Nanobody replacements against a fungal Arf GTPase activating protein

The surface covered by the binder was a mostly helical patch toward the C-terminal end of the target, a fungal Arf GTPase activating protein or one domain of it. All structures and outcomes here are unverified predictions from a structural model, not measurements.

Target sequence: MSNKELTKQEITDVFKKLKAARRENKACFDCGAKNPTWSSVTFGVYLCLDCSAVHRNMGVHITFESNRSVVLDSWTVDQLRIMKVSGNANAAEWFRAHGTGNYKDAKAKYTSSAGVKYRVRIKRLCVGVS

Starting nanobody: QVQLQESGGGLVQPGGSLRLSCAASGDVSNILAMGWYRQSPGKQRELVATIFRDGSTEHVYSVKGRFTISRENAKNAWYLQMNSLKPEDTGVYYCHAVDWRNRDSWGQGTQVTVSS

Co-folded model of the target and the binder:
């Protein structure tokens, strides 16, 4: 079931579950700041406000605040599936396995071959509800 | 955004071969990856193979060694060479593209039937 409208409470419950299940989702993927309130749907990672602004300036991401904004109601089932199949831990493992885990320049990391392959990979995992 | 059209499906005996083609038009210069998916009746659509902008490819385990994804940039065309076909390969095969804005494009599918 793709792009079915969800209630705000349903979306909130999904994010609570995702963050409770994996502690890595409780820290910013890029800088480690606690309690990130934004998400990159393109890479399925959680970001603090400052790091989400860096991603927006790279021109390659849609970022939504996961807990506390009017944009929460605009999350689709497909976008939530991205967050479920990815998450900070899976993204970190991928970038480490592809030689980019220690990159400090966000643009270099996310526009690299590894970054391009990862964002395609997680979309592929969400096709057909599998 | 890009438009995709598959062709090359058909009926073939087990052990046979087919080559599927996917023609792309529109904003083809911004494609990050192309893929082939397949769907049997009553089942979920599943990934078969992916080719990335840098030319690297990935194939799922069940088709590795039998299927090969490739591309011909001059024609904006992508192919799935399917060898040693089995009845379980039967299904509708879809060409899929992901562009740099993370948009998905799908063809309408081409039927592949493997049976004696």

Numbering runs sequentially along each chain, with no antibody scheme. Each design was made from, and compared with, the best so far, called the incumbent. The first incumbent was the starting nanobody, which the model could not place reliably on the target.

1. Our model suggested that L32I/A33I/D104E hindered recognition of the target. The replacements put β-branched side chains in CDR1 and lengthened an acid in CDR3. The binding position was uncertain before and after, so contacts could not explain the result.

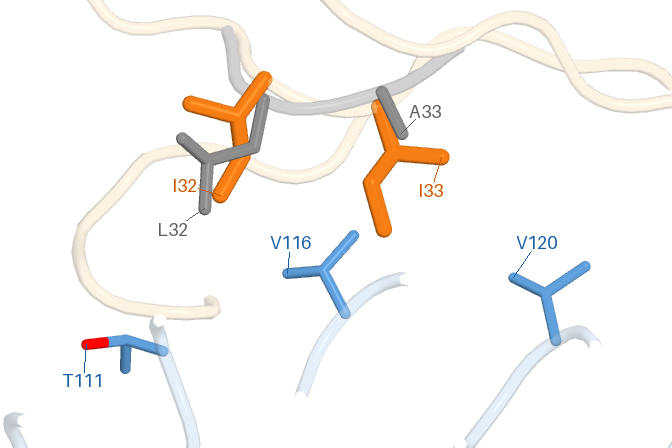
L32I and A33I near target T111, V116 and V120, with the old binder laid onto the new pose; old side chains are gray, new ones orange and target residues blue. Only one of the repeated predictions is pictured each time, with dashes for its possible hydrogen bonds; some don't hold up in repeat predictions, and the text doesn't count them.

2. Relative to the incumbent, T50R made the predicted interaction weaker. A small polar CDR2 residue became long and positively charged, and the placement stayed too uncertain to suggest a cause.

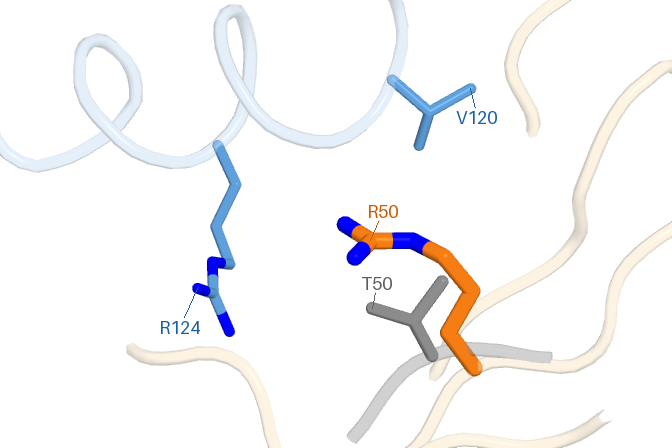
T50R with target V120 and R124.

3. T50W looked like a step backward in the model. A large aromatic side chain at the same position also left the binder without a reliable pose. Both results would fit limited room there, although no contacts confirmed this.

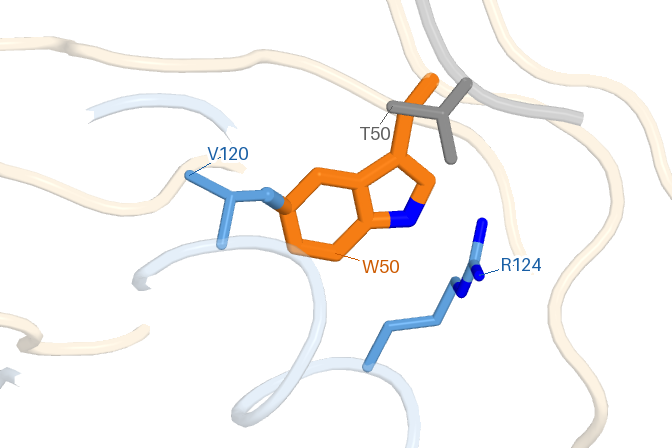
T50W with target V120 and R124.

4. The model suggested that F52P impaired recognition. Proline removed an aromatic ring from CDR2 and constrained the backbone, but with neither pose trustworthy, the reason remained open.

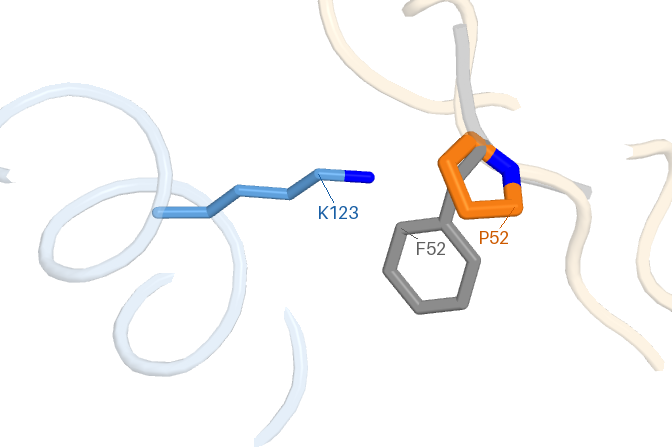
F52P near target K123, with the old binder laid onto the new pose.

5. Compared with the incumbent, H96D made the predicted interaction far stronger. The binder now took a defined position, with D96 in CDR3 forming a salt bridge to target R124. Aspartate supplies a negative charge that histidine cannot, and this pairing probably anchored the complex. The design became the incumbent.

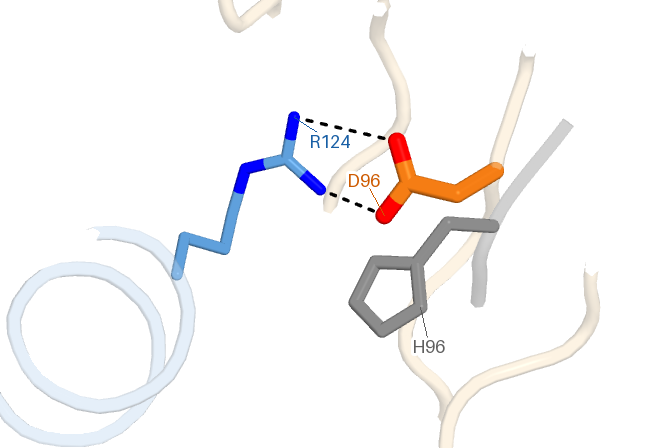
H96D with target R124.

6. S56G/R101Y/N102D came out as a predicted setback. In CDR2, glycine lost the hydrogen bond from S56 to target K117. In CDR3, position 101 exchanged a glancing contact with target H61 for one with R119. N102 had hydrogen-bonded to target R119 and K123, whereas D102 formed a salt bridge with R119, hydrogen-bonded to T42 and still lay against K123.

The pose shifted, bringing binder L32, A33 and D54 against target R119, V120 and S113, respectively, but pulling framework Y37 off target R124 and V127. The losses may have outweighed the gains, though no single replacement could be blamed.

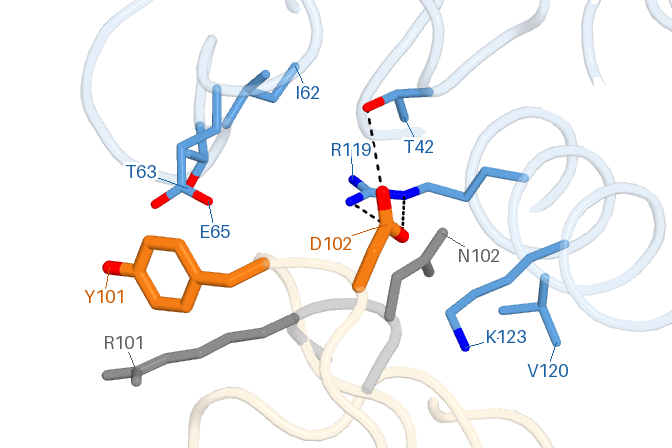
N102D and R101Y with target T42, I62, T63, E65, R119, V120 and K123.

7. Our model suggested that S56E/W100R/N102D enhanced recognition. Where serine had hydrogen-bonded to target K117, the longer E56 formed a salt bridge and also reached target H98, touching it and hydrogen-bonding to it. D102 turned hydrogen bonding with target R119 into a salt bridge and kept the backbone bond to K123. In CDR3, R100 only grazed target R119, giving up the tryptophan's backbone bond to that residue and its contact with H61.

Binder F52 gained target W94, while binder L32 and V98 lost target V120 and R124, respectively. Matching acids to basic residues plausibly drove the gain, but the replacements were not tested separately. All three were carried into the new incumbent.

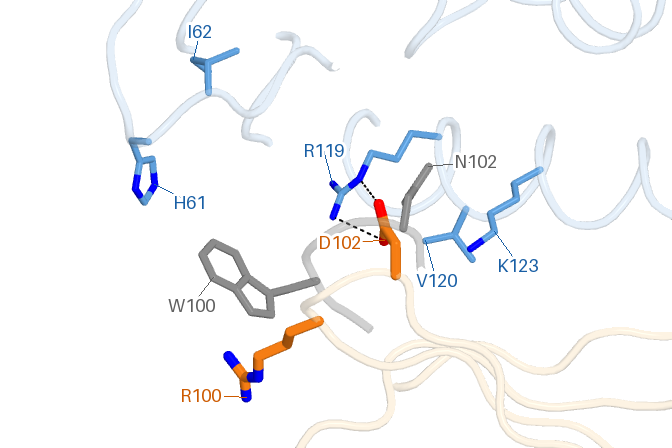
N102D and W100R with target H61, I62, R119, V120 and K123.

8. Against the incumbent, N30S/F52Y/E56T weakened the modelled interaction. Position 30 in CDR1 had no steady contact in either form. The binder adopted another pose, in which Y52 rested on target V120 instead of W94 and K117, and T56 lost the glutamate's links to target H98 and K117. Removing that acid was a plausible cause, but it was not isolated.

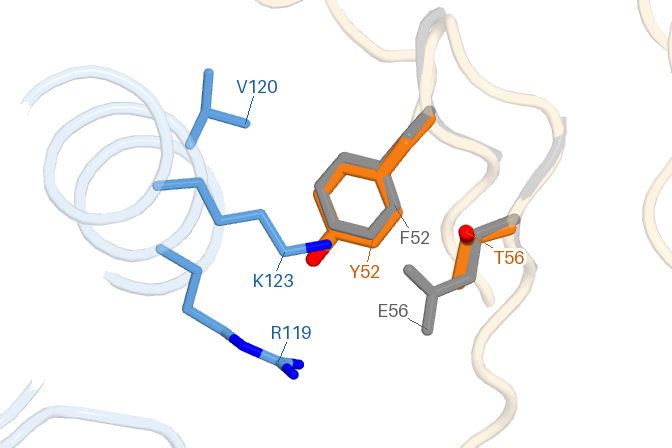
F52Y and E56T near target R119, V120 and K123, with the old binder laid onto the new pose.

9. A33F looked like a large step backward in the prediction. A33 in CDR1 had lightly touched target V120 and R124, and with phenylalanine the model could no longer place the binder reliably. The ring probably did not fit where a methyl group already reached the target.

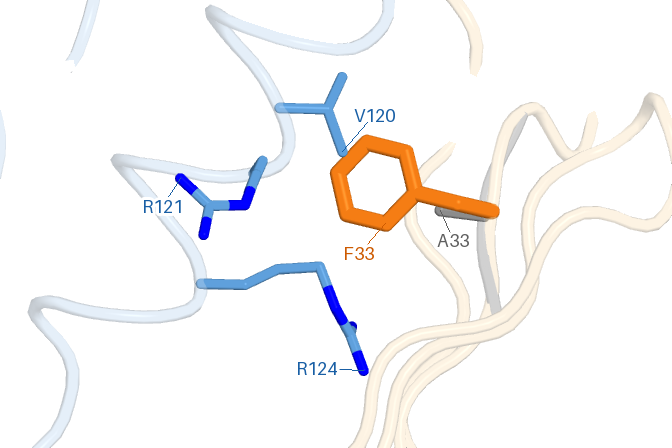
A33F laid onto the earlier design's pose, with target V120, R121 and R124.

10. The model suggested that E56T/D96H/V98I severely hindered recognition. The salt bridges from E56 to target K117 and from D96 to target R124 both disappeared. In a different pose, T56 hydrogen-bonded to target K123, H96 brushed S113, and CDR3 position 98 moved from V120 to V116 and K117. Reversing the replacement from design 5 was likely costly, although the other two may have contributed.

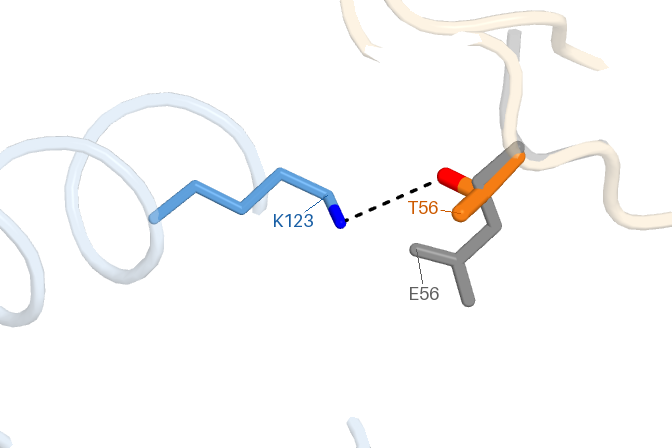
E56T near target K123, with the old binder laid onto the new pose.

11. Relative to the incumbent, D104Q strengthened the predicted interaction. This CDR3 replacement gave up a salt bridge with target K123 for slight contacts with K123, R124 and V127. Elsewhere, binder L32 regained target V120, V98 regained R124 and F52 reached R121, while framework L47 lost R124. The neutral amide may have let neighboring residues seat better, since its own contacts did not explain the gain. This design became the incumbent.

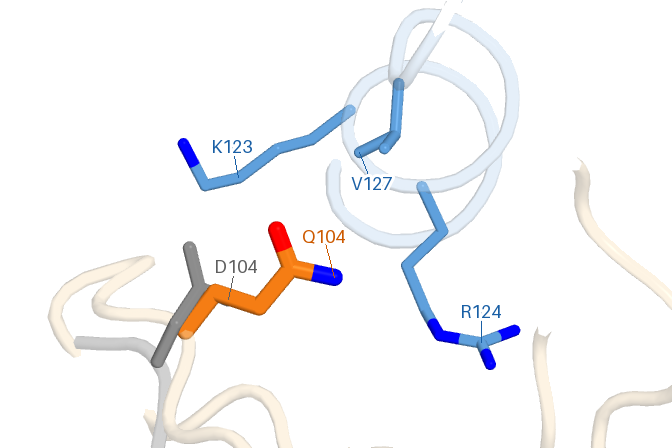
D104Q with target K123, R124 and V127.

12. G35R was a major setback in the model. G35 in CDR1 had just met target R124, and arginine left the binder with no dependable pose. It probably crowded that residue while bringing like charges together.

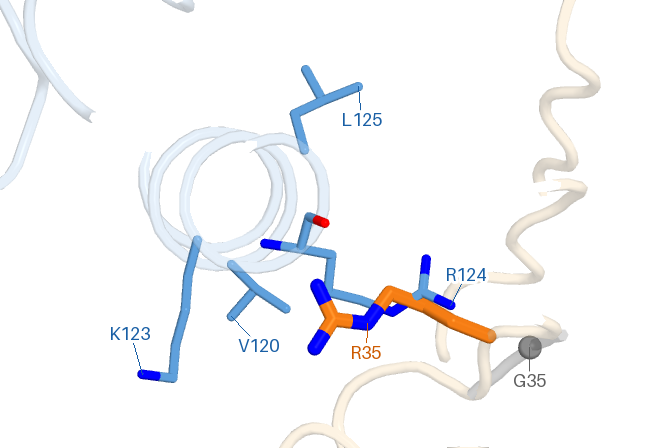
G35R laid onto the earlier design's pose, with target V120, K123, R124 and L125.

13. Our model suggested that F52Y had little effect on recognition. Tyrosine kept the ring's contacts with target W94 and K117, though not with R121. The added hydroxyl seemed tolerated, which hinted that the other replacements mattered more in design 8. The incumbent kept phenylalanine.

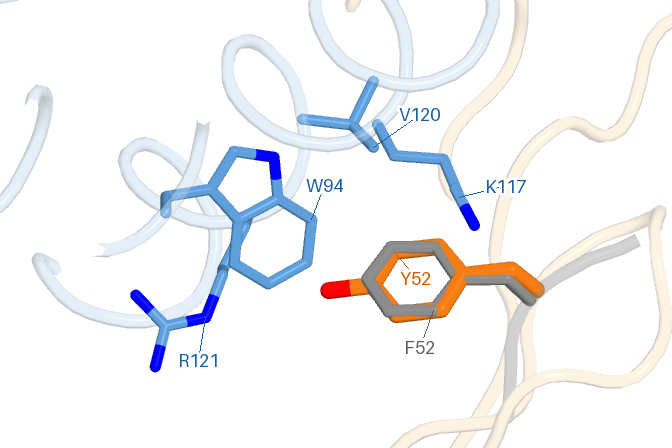
F52Y with target W94, K117, V120 and R121.

14. Compared with the incumbent, F52M weakened the predicted interaction. Methionine kept target K117 and reached V120 but lost W94 and R121. Nearby, binder D54 no longer lay against target K117, and E56 lost H98. A flat ring may have supported these neighboring contacts better than a flexible chain could.

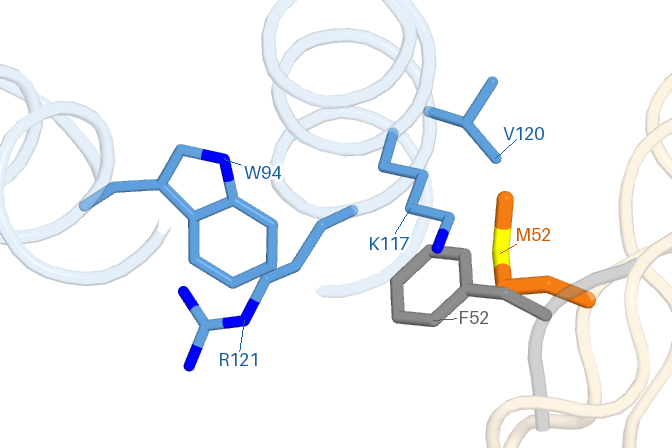
F52M with target W94, K117, V120 and R121.

15. F52V also looked like a step backward in the model. The short side chain only skimmed target K117, missing W94 and R121, and binder D54 and E56 lost the same contacts as with methionine. Hydrophobicity alone seemed insufficient here.

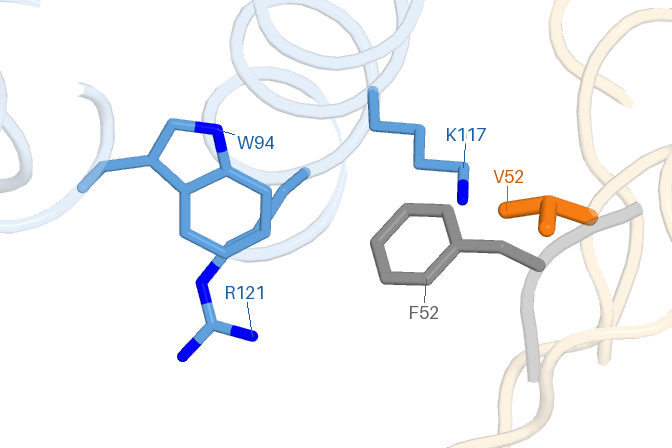
F52V with target W94, K117 and R121.

16. The model suggested that F52M/D54G/V98Y hindered recognition. M52 again traded target W94 and R121 for V120, and glycine removed the CDR2 salt bridge from D54 to target K117. Y98 kept target V120 but touched K123 instead of R124. Binder L47 regained target R124, while binder L32, E56 and D102 lost close packing with target V120, H98 and R119, respectively. F52M had been unfavorable alone, so the effects of the other two remained unresolved.

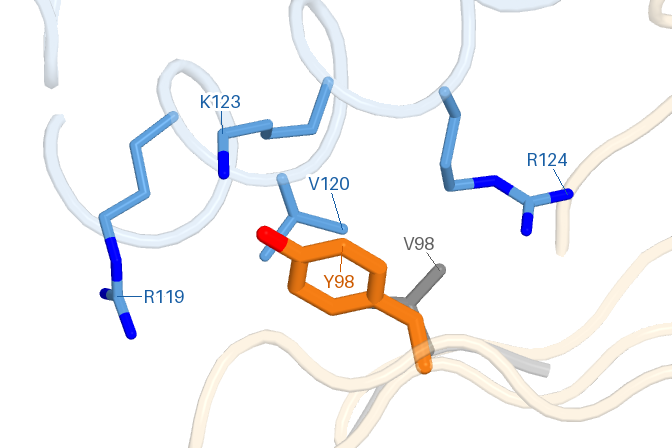
V98Y with target R119, V120, K123 and R124.

The best design overall was design 11, which carried S56E/H96D/W100R/N102D/D104Q. It had a confidently modelled interface and was predicted to bind far better than the starting nanobody.

Final nanobody: QVQLQESGGGLVQPGGSLRLSCAASGDVSNILAMGWYRQSPGKQRELVATIFRDGETEHVYSVKGRFTISRENAKNAWYLQMNSLKPEDTGVYYCDAVDRRDRQSWGQGTQVTVSS

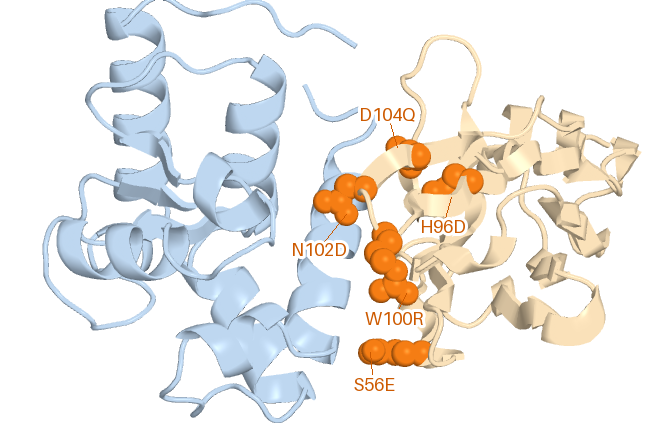
The whole final complex, with the target pale blue, the binder pale orange and side chains that differ from the start as orange spheres.

The predictions favored acids placed to meet the target's basic helix. The clearest case was binder D96 against target R124, a residue also contacted by binder Y37, A49, T50 and V98. Binder D54 and E56 paired with target K117, E58 with R121 and D102 with R119, although none was tested alone. Not every salt bridge was worth keeping, as neutral glutamine was preferred to aspartate at binder position 104.

The model also favored an aromatic ring, phenylalanine or tyrosine, at binder position 52 against target W94 and K117. Aliphatic binder L32 and V98 covered target V120, and framework Y37, Q44, R45, L47 and W106 together covered target L125, V127 and G128. The predictions argued against bulky side chains at binder positions 33, 35 and 50, all close to target R124, against methionine, valine or proline at 52, and against giving up the acid at 96.